The target was the PTS EIIA type-1 domain of the glucose-specific EIICBA component from Staphylococcus aureus.

Target sequence: DQVFSEKMMGDGIAIKPSQGEVRAPFNGKIQMIFPTKHAIGLVSDSGLELLIHIGLDTVKLNGEGFTLHVEEGQEVKQGDLLINFDLDYIRNHAKSDITPIIVTQ

Starting minibinder: ERIEKIKVVIERNGEPDAIVQLERTDVDEDNKTVTFTADVYDGNEPVTVTVEAEAVYNDDGEIDAKLKLGDKITVNINGEPVTAFVLRLIR

Computed backbone of the complex, before any changes:
Amino acid sequence: DQVFSEKMMGDGIAIKPSQGEVRAPFNGKIQMIFPTKHAIGLVSDSGLELLIHIGLDTVKLNGEGFTLHVEEGQEVKQGDLLINFDLDYIRNHAKSDITPIIVTQ
Amino acid sequence: ERIEKIKVVIERNGEPDAIVQLERTDVDEDNKTVTFTADVYDGNEPVTVTVEAEAVYNDDGEIDAKLKLGDKITVNINGEPVTAFVLRLIR
Repeated sequence: DQVFSEKMMGDGIAIKPSQGEVRAPFNGKIQMIFPTKHAIGLVSDSGLELLIHIGLDTVKLNGEGFTLHVEEGQEVKQGDLLINFDLDYIRNHAKSDITPIIVTQ
Repeated sequence: ERIEKIKVVIERNGEPDAIVQLERTDVDEDNKTVTFTADVYDGNEPVTVTVEAEAVYNDDGEIDAKLKLGDKITVNINGEPVTAFVLRLIR
């Protein structure tokens, strides 16, 4: 049996969005987009991997309120629009609009 | 070719809680499941994380796990079912 001595946990921050846009934080590539559109994974040109998870309990919205502007594998530059979301809808139908941004490497 | 490891984000109370990498540890051909497991510590407490995925045959005829990036899955943590999402499939 193997026993691991360390819990794997990504560093991260949480933000409270002021508007319904998710933009690329760096130059890189779209690594994955969750089927329900509430979360998106990116990898930077330098190999840093991030998961942006829009709101809390937003998987339950099943894509309602989210609009994609990119697709998996697409190269992006810092500032490119990735996802629009209806901030008022999120605030009214999800647990919270607090948005974790997690290093997933 | 076949998925050997997966990385998942464990979600508790609607929030991302932990990221765990699991290794393929078993295949049950009769029940058509592939099992991924990790043994980790949270401080001094040992924790076993287990995922059972549907088994499928891939194009090479190998038994593989039916998983995609972003899939919402159930992980078992010391007997307790918990929601997680697939972040990475490692072949």

All structures and binding effects here were computed, not measured.

The first variant was p.Asp39Asn + p.Asp42Glu. Binder Asp39 grazed target Val3 and Phe4, while binder Asp42 formed a salt bridge with target Lys7. The predicted binding call was no real change, so the start remained the working design. The binder shifted, and its longer Glu42 lay against target Phe4 and Ser5, apparently trading one set of contacts for a comparable one.

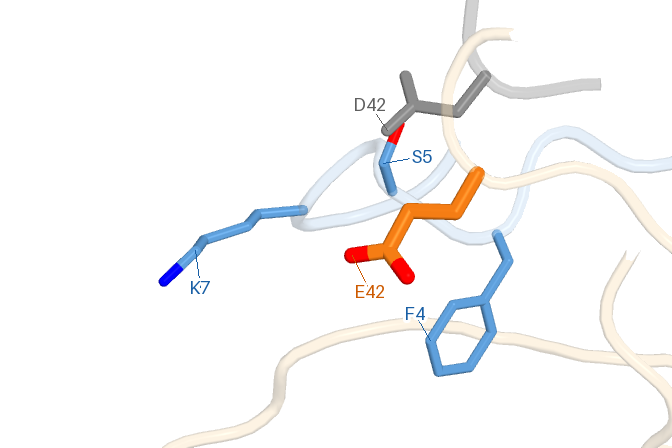
The p.Asp42Glu swap, with the old side chain in gray, the new one in orange, and target Phe4, Ser5 and Lys7 in blue. Here and below, any dashes link polar atoms that lie close in one sampled model; the discussion ignores those that don't recur across predictions.

Next, p.Leu69Pro replaced a loop leucine that rested on target Met32. Modelled binding was on par with the working design, and the swap was not kept. The complex could not be placed reliably, so contacts offered no explanation.

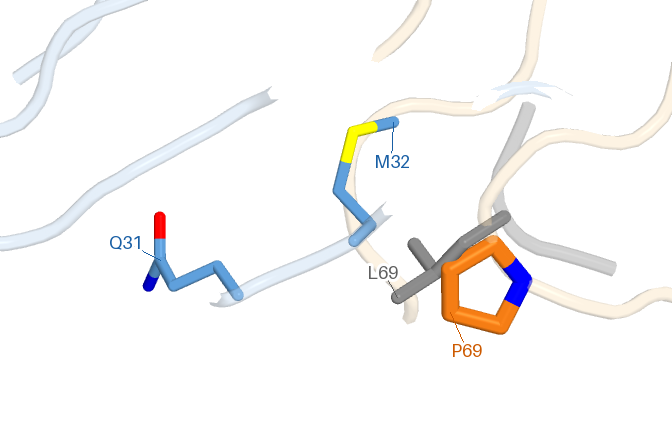
The p.Leu69Pro swap beside target Gln31 and Met32.

In p.Glu15Leu + p.Asp39Tyr, the binder gave up a loop glutamate that touched target Leu56 and paired with target Lys95, along with its lightly engaged Asp39. This variant was expected to track the working design closely and was set aside. In a shifted pose, Leu15 met target Asp1 and Phe4, while Tyr39 found no lasting partner. New packing may have offset the lost hydrogen bonds and salt bridge.

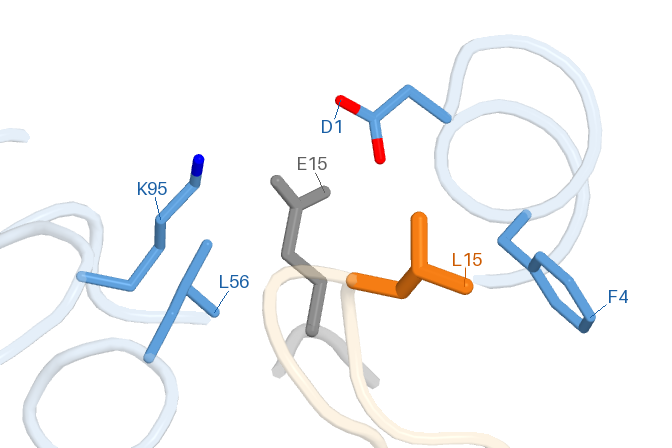
The p.Glu15Leu swap with target Asp1, Phe4, Leu56 and Lys95.

The p.Tyr41Glu + p.Arg88Asn variant changed two strand residues: Tyr41 sat against target Val3, and Arg88 formed a salt bridge with target Glu49. Against the working design, it was predicted to be stronger, and both swaps were carried forward. The new side chains only brushed the target, but binder Ile19 gained packing with target Met9, and binder Asp42 gained hydrogen bonds to target Ser5. The benefit may thus have been indirect, and neither swap could be credited alone.

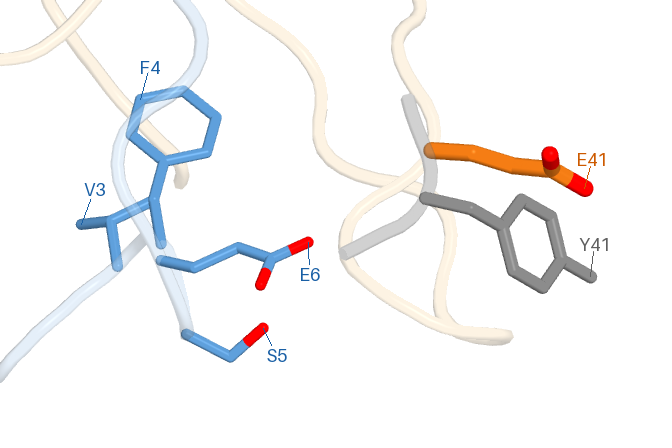
The p.Tyr41Glu swap near target Val3, Phe4, Ser5 and Glu6.

Then came p.Val9Leu + p.Ala18Glu + p.Asp42Glu, all in binder strands. Val9 contacted target Leu51, Ala18 and Asp42 both lay against target Phe4 and Met8, and Asp42 also bonded to target Ser5. The computed call was a large loss, and the variant was dropped. No dependable pose emerged. Glu42 had been tolerated in an earlier background, so extra bulk at position 9 or charge at 18 seemed likelier causes.

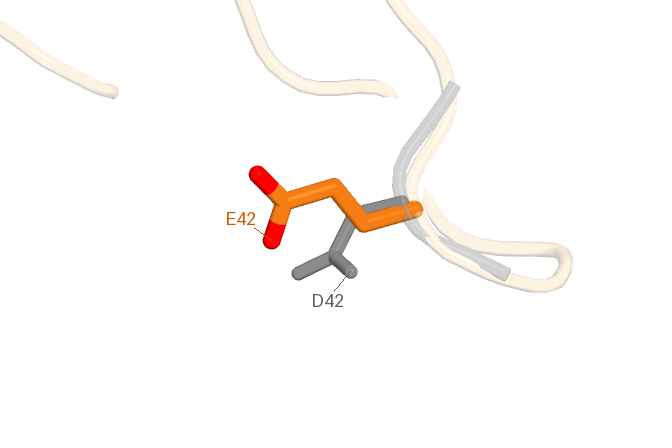
The p.Asp42Glu swap, with the old binder overlaid on the new pose.

With p.Glu11His + p.Val47Phe, the binder exchanged a loop glutamate hydrogen-bonded to target His53 and a strand valine touching target Val3 and Phe4. Predicted binding was far worse than that of the working design, which stayed. Without a trustworthy pose, altered hydrogen bonding could not be separated from possible crowding by phenylalanine.

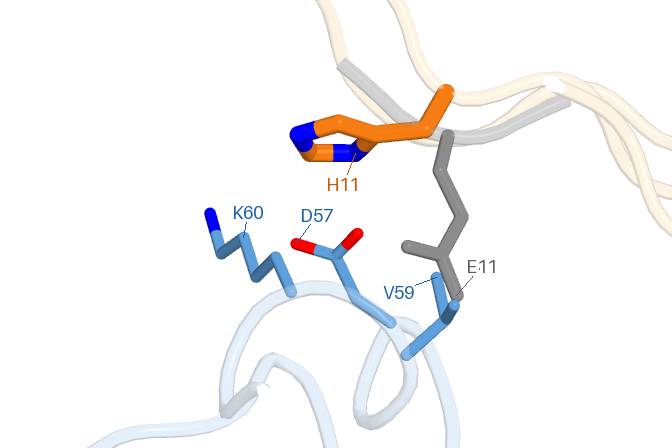
The p.Glu11His swap near target Asp57, Val59 and Lys60, with the old binder overlaid on the new pose.

The p.Arg12Lys swap changed a loop residue that skimmed target Gln2 and Val3. With it included, the binder was expected to perform much like the working design, and it was not adopted. Lys12 settled more closely against the same residues, while other contacts came and went. Keeping a long, positive side chain probably changed little overall.

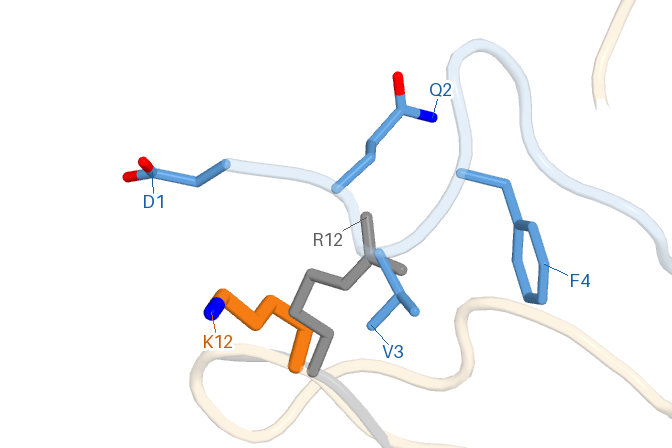
The p.Arg12Lys swap with target Asp1, Gln2, Val3 and Phe4.

In p.Ala18Asp + p.Thr50Glu, the alanine had nestled against target Phe4 and Met8, whereas the threonine, on another strand, had no regular target contact. Versus the working design, the prediction was weaker, and the pair was discarded. The pose was uncertain, but both variants with an acid at position 18 had fared poorly, suggesting that charge was unwelcome beside those nonpolar side chains. Neither isolated the effect.

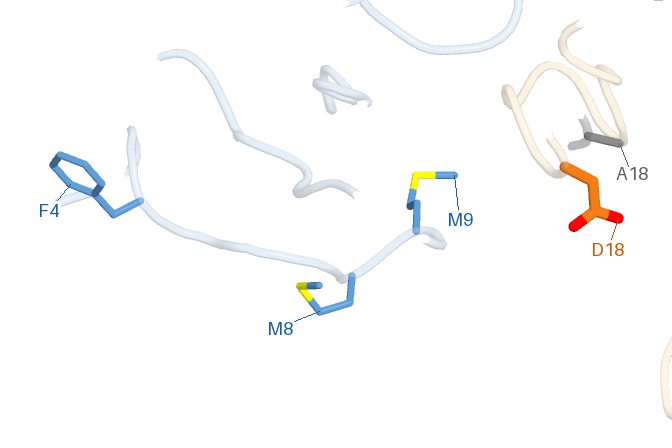
The p.Ala18Asp swap beside target Phe4, Met8 and Met9.

The p.Asp17Pro swap replaced a loop residue whose backbone hydrogen-bonded to the backbone of target Met8. The predicted call was a large gain, making this the working design. The binder repositioned, with Pro17 against target His53 and Pro100. Binder Glu11 gained packing with target Val59, and binder Asn13 switched its hydrogen bonding from target Lys95 to Lys60. Proline probably helped by stiffening the loop and presenting a compact nonpolar ring.

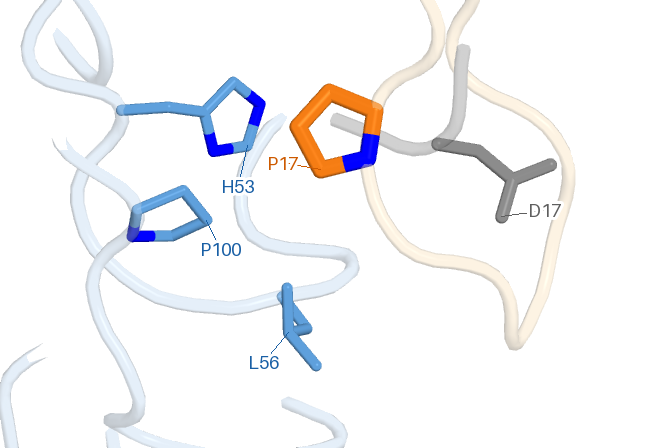
The p.Asp17Pro swap with target His53, Leu56 and Pro100, the old binder overlaid on the new pose.

Next was p.Asp42His + p.Gly70Phe + p.Phe85Met. Among these binder strand residues, Asp42 touched target Phe4, Gly70 grazed target Met32, Phe34 and Pro35, and Phe85 sat among target Phe34, Pro35, His38 and Val59. Computed binding fell far below that of the working design, and nothing was kept. No reliable pose was found. Removing a well-seated ring at 85 or forcing one in at 70 could have contributed, as could His42.

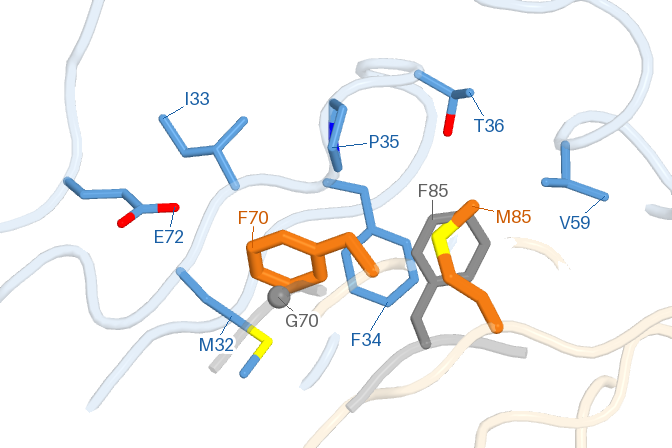
The p.Gly70Phe and p.Phe85Met swaps around target Met32, Phe34, Pro35 and Val59.

The p.Glu11Met + p.Leu87Ile variant replaced Glu11, by now hydrogen-bonded to target His38 and His53, and a strand leucine lying on target Met32 and Thr104. With these swaps, the binder was expected to badly underperform the working design, so they were rejected. The pose was unresolved. Methionine could not have reproduced the carboxylate's hydrogen bonds, a plausible cause, although isoleucine's different branching may also have mattered.

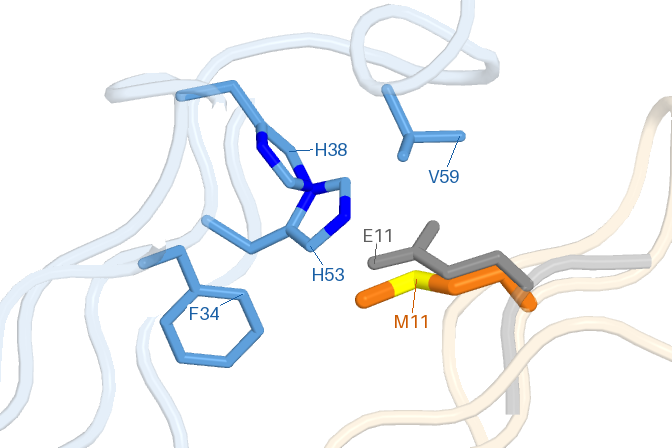
The p.Glu11Met swap with target Phe34, His38, His53 and Val59.

In p.Asn44Gly + p.Gly70Leu + p.Asn88Arg, the binder's loop Asn44 had no stable target partner, Gly70 skimmed the target's Met32 and Phe34 patch, and Asn88 just reached target Gln105. Against the working design, the prediction was slightly stronger, and all three swaps were carried forward. Leu70 covered target Met32 and Phe34, Arg88 restored the salt bridge to target Glu49, and Gly44 remained unengaged. Either the hydrophobic packing or the charge pair could have supplied the small gain.

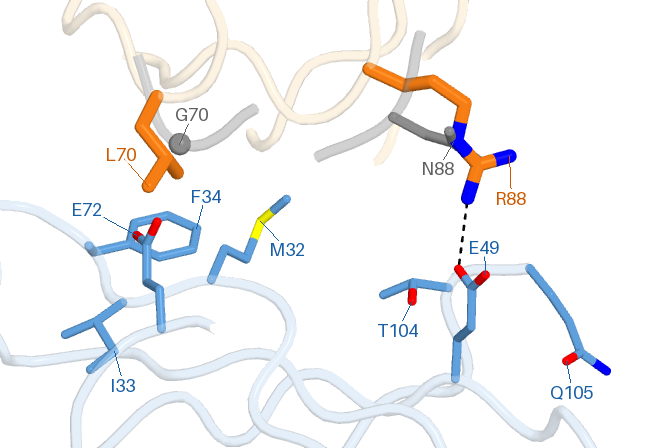
The p.Gly70Leu and p.Asn88Arg swaps near target Met32, Phe34, Glu49 and Gln105.

The p.Glu11His swap then appeared alone, replacing the glutamate that bonded to target His38 and His53 and leaned on target Val59. The modelled call was a large loss, so Glu11 stayed. His11 still hydrogen-bonded to both histidines, but the binder moved, separating its Val9 from target Leu51 and its Pro17 from target Ile102. Hydrogen bonding alone was apparently insufficient, and glutamate's charge or shape likely mattered too. That fit both earlier variants at this position.

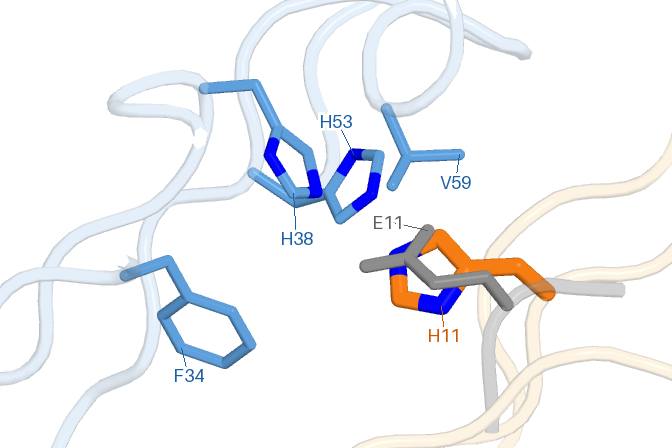
The p.Glu11His swap among target Phe34, His38, His53 and Val59.

With p.Leu70Ile + p.Phe85Arg + p.Arg88Ser, the binder changed two side chains covering the target's Phe34 patch and the one paired with target Glu49. Predicted binding was far worse than that of the working design, which was retained. In the shifted pose, Ile70 kept leucine's partners, but Arg85 no longer reached target His38 or Val59, and Ser88 made no steady contact. Putting charge on a largely nonpolar patch probably hurt, perhaps compounded by losing the salt bridge.

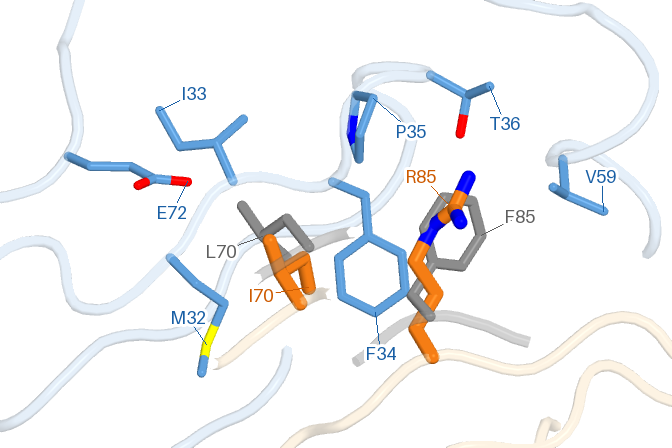
The p.Leu70Ile and p.Phe85Arg swaps around target Met32, Phe34, Pro35 and Val59.

The best design overall was p.Asp17Pro + p.Tyr41Glu + p.Asn44Gly + p.Gly70Leu, with position 88 back to arginine. It was predicted to bind far better than the start, with moderate confidence in the modelled interface.

Final sequence: ERIEKIKVVIERNGEPPAIVQLERTDVDEDNKTVTFTADVEDGGEPVTVTVEAEAVYNDDGEIDAKLKLLDKITVNINGEPVTAFVLRLIR

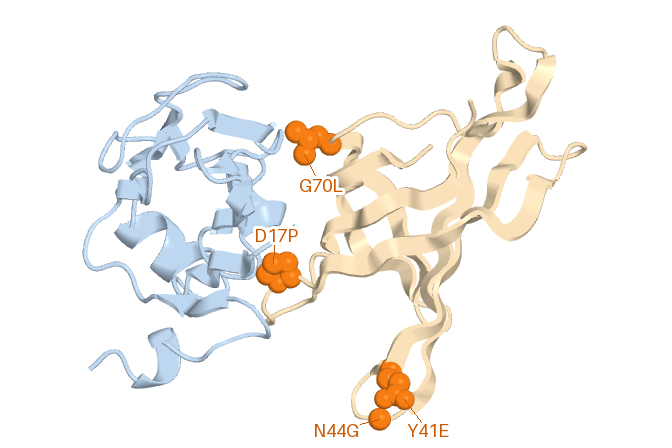
The final complex, with the target in pale blue, the binder in pale orange, and side chains that differ from the start as orange spheres.

For this target, the predictions most clearly favored a binder loop with glutamate at 11, engaging target His38 and His53, and proline at 17, against target His53, Pro100 and Ile102. In the same loop, Asn13 and Gly14 supplied hydrogen bonds to target Lys60 and Asp57. The favored design also covered the target surface around Met32, Phe34 and Leu51 with hydrophobic binder residues Val9, Leu70, Phe85 and Leu87, and paired binder Arg88 with target Glu49, though none of those positions was tested alone. The predictions argued against replacing binder Glu11, even with another hydrogen-bonding residue like histidine. More tentatively, they disfavored giving up the aromatic ring at 85 and, in the earlier pose, placing an acid at 18.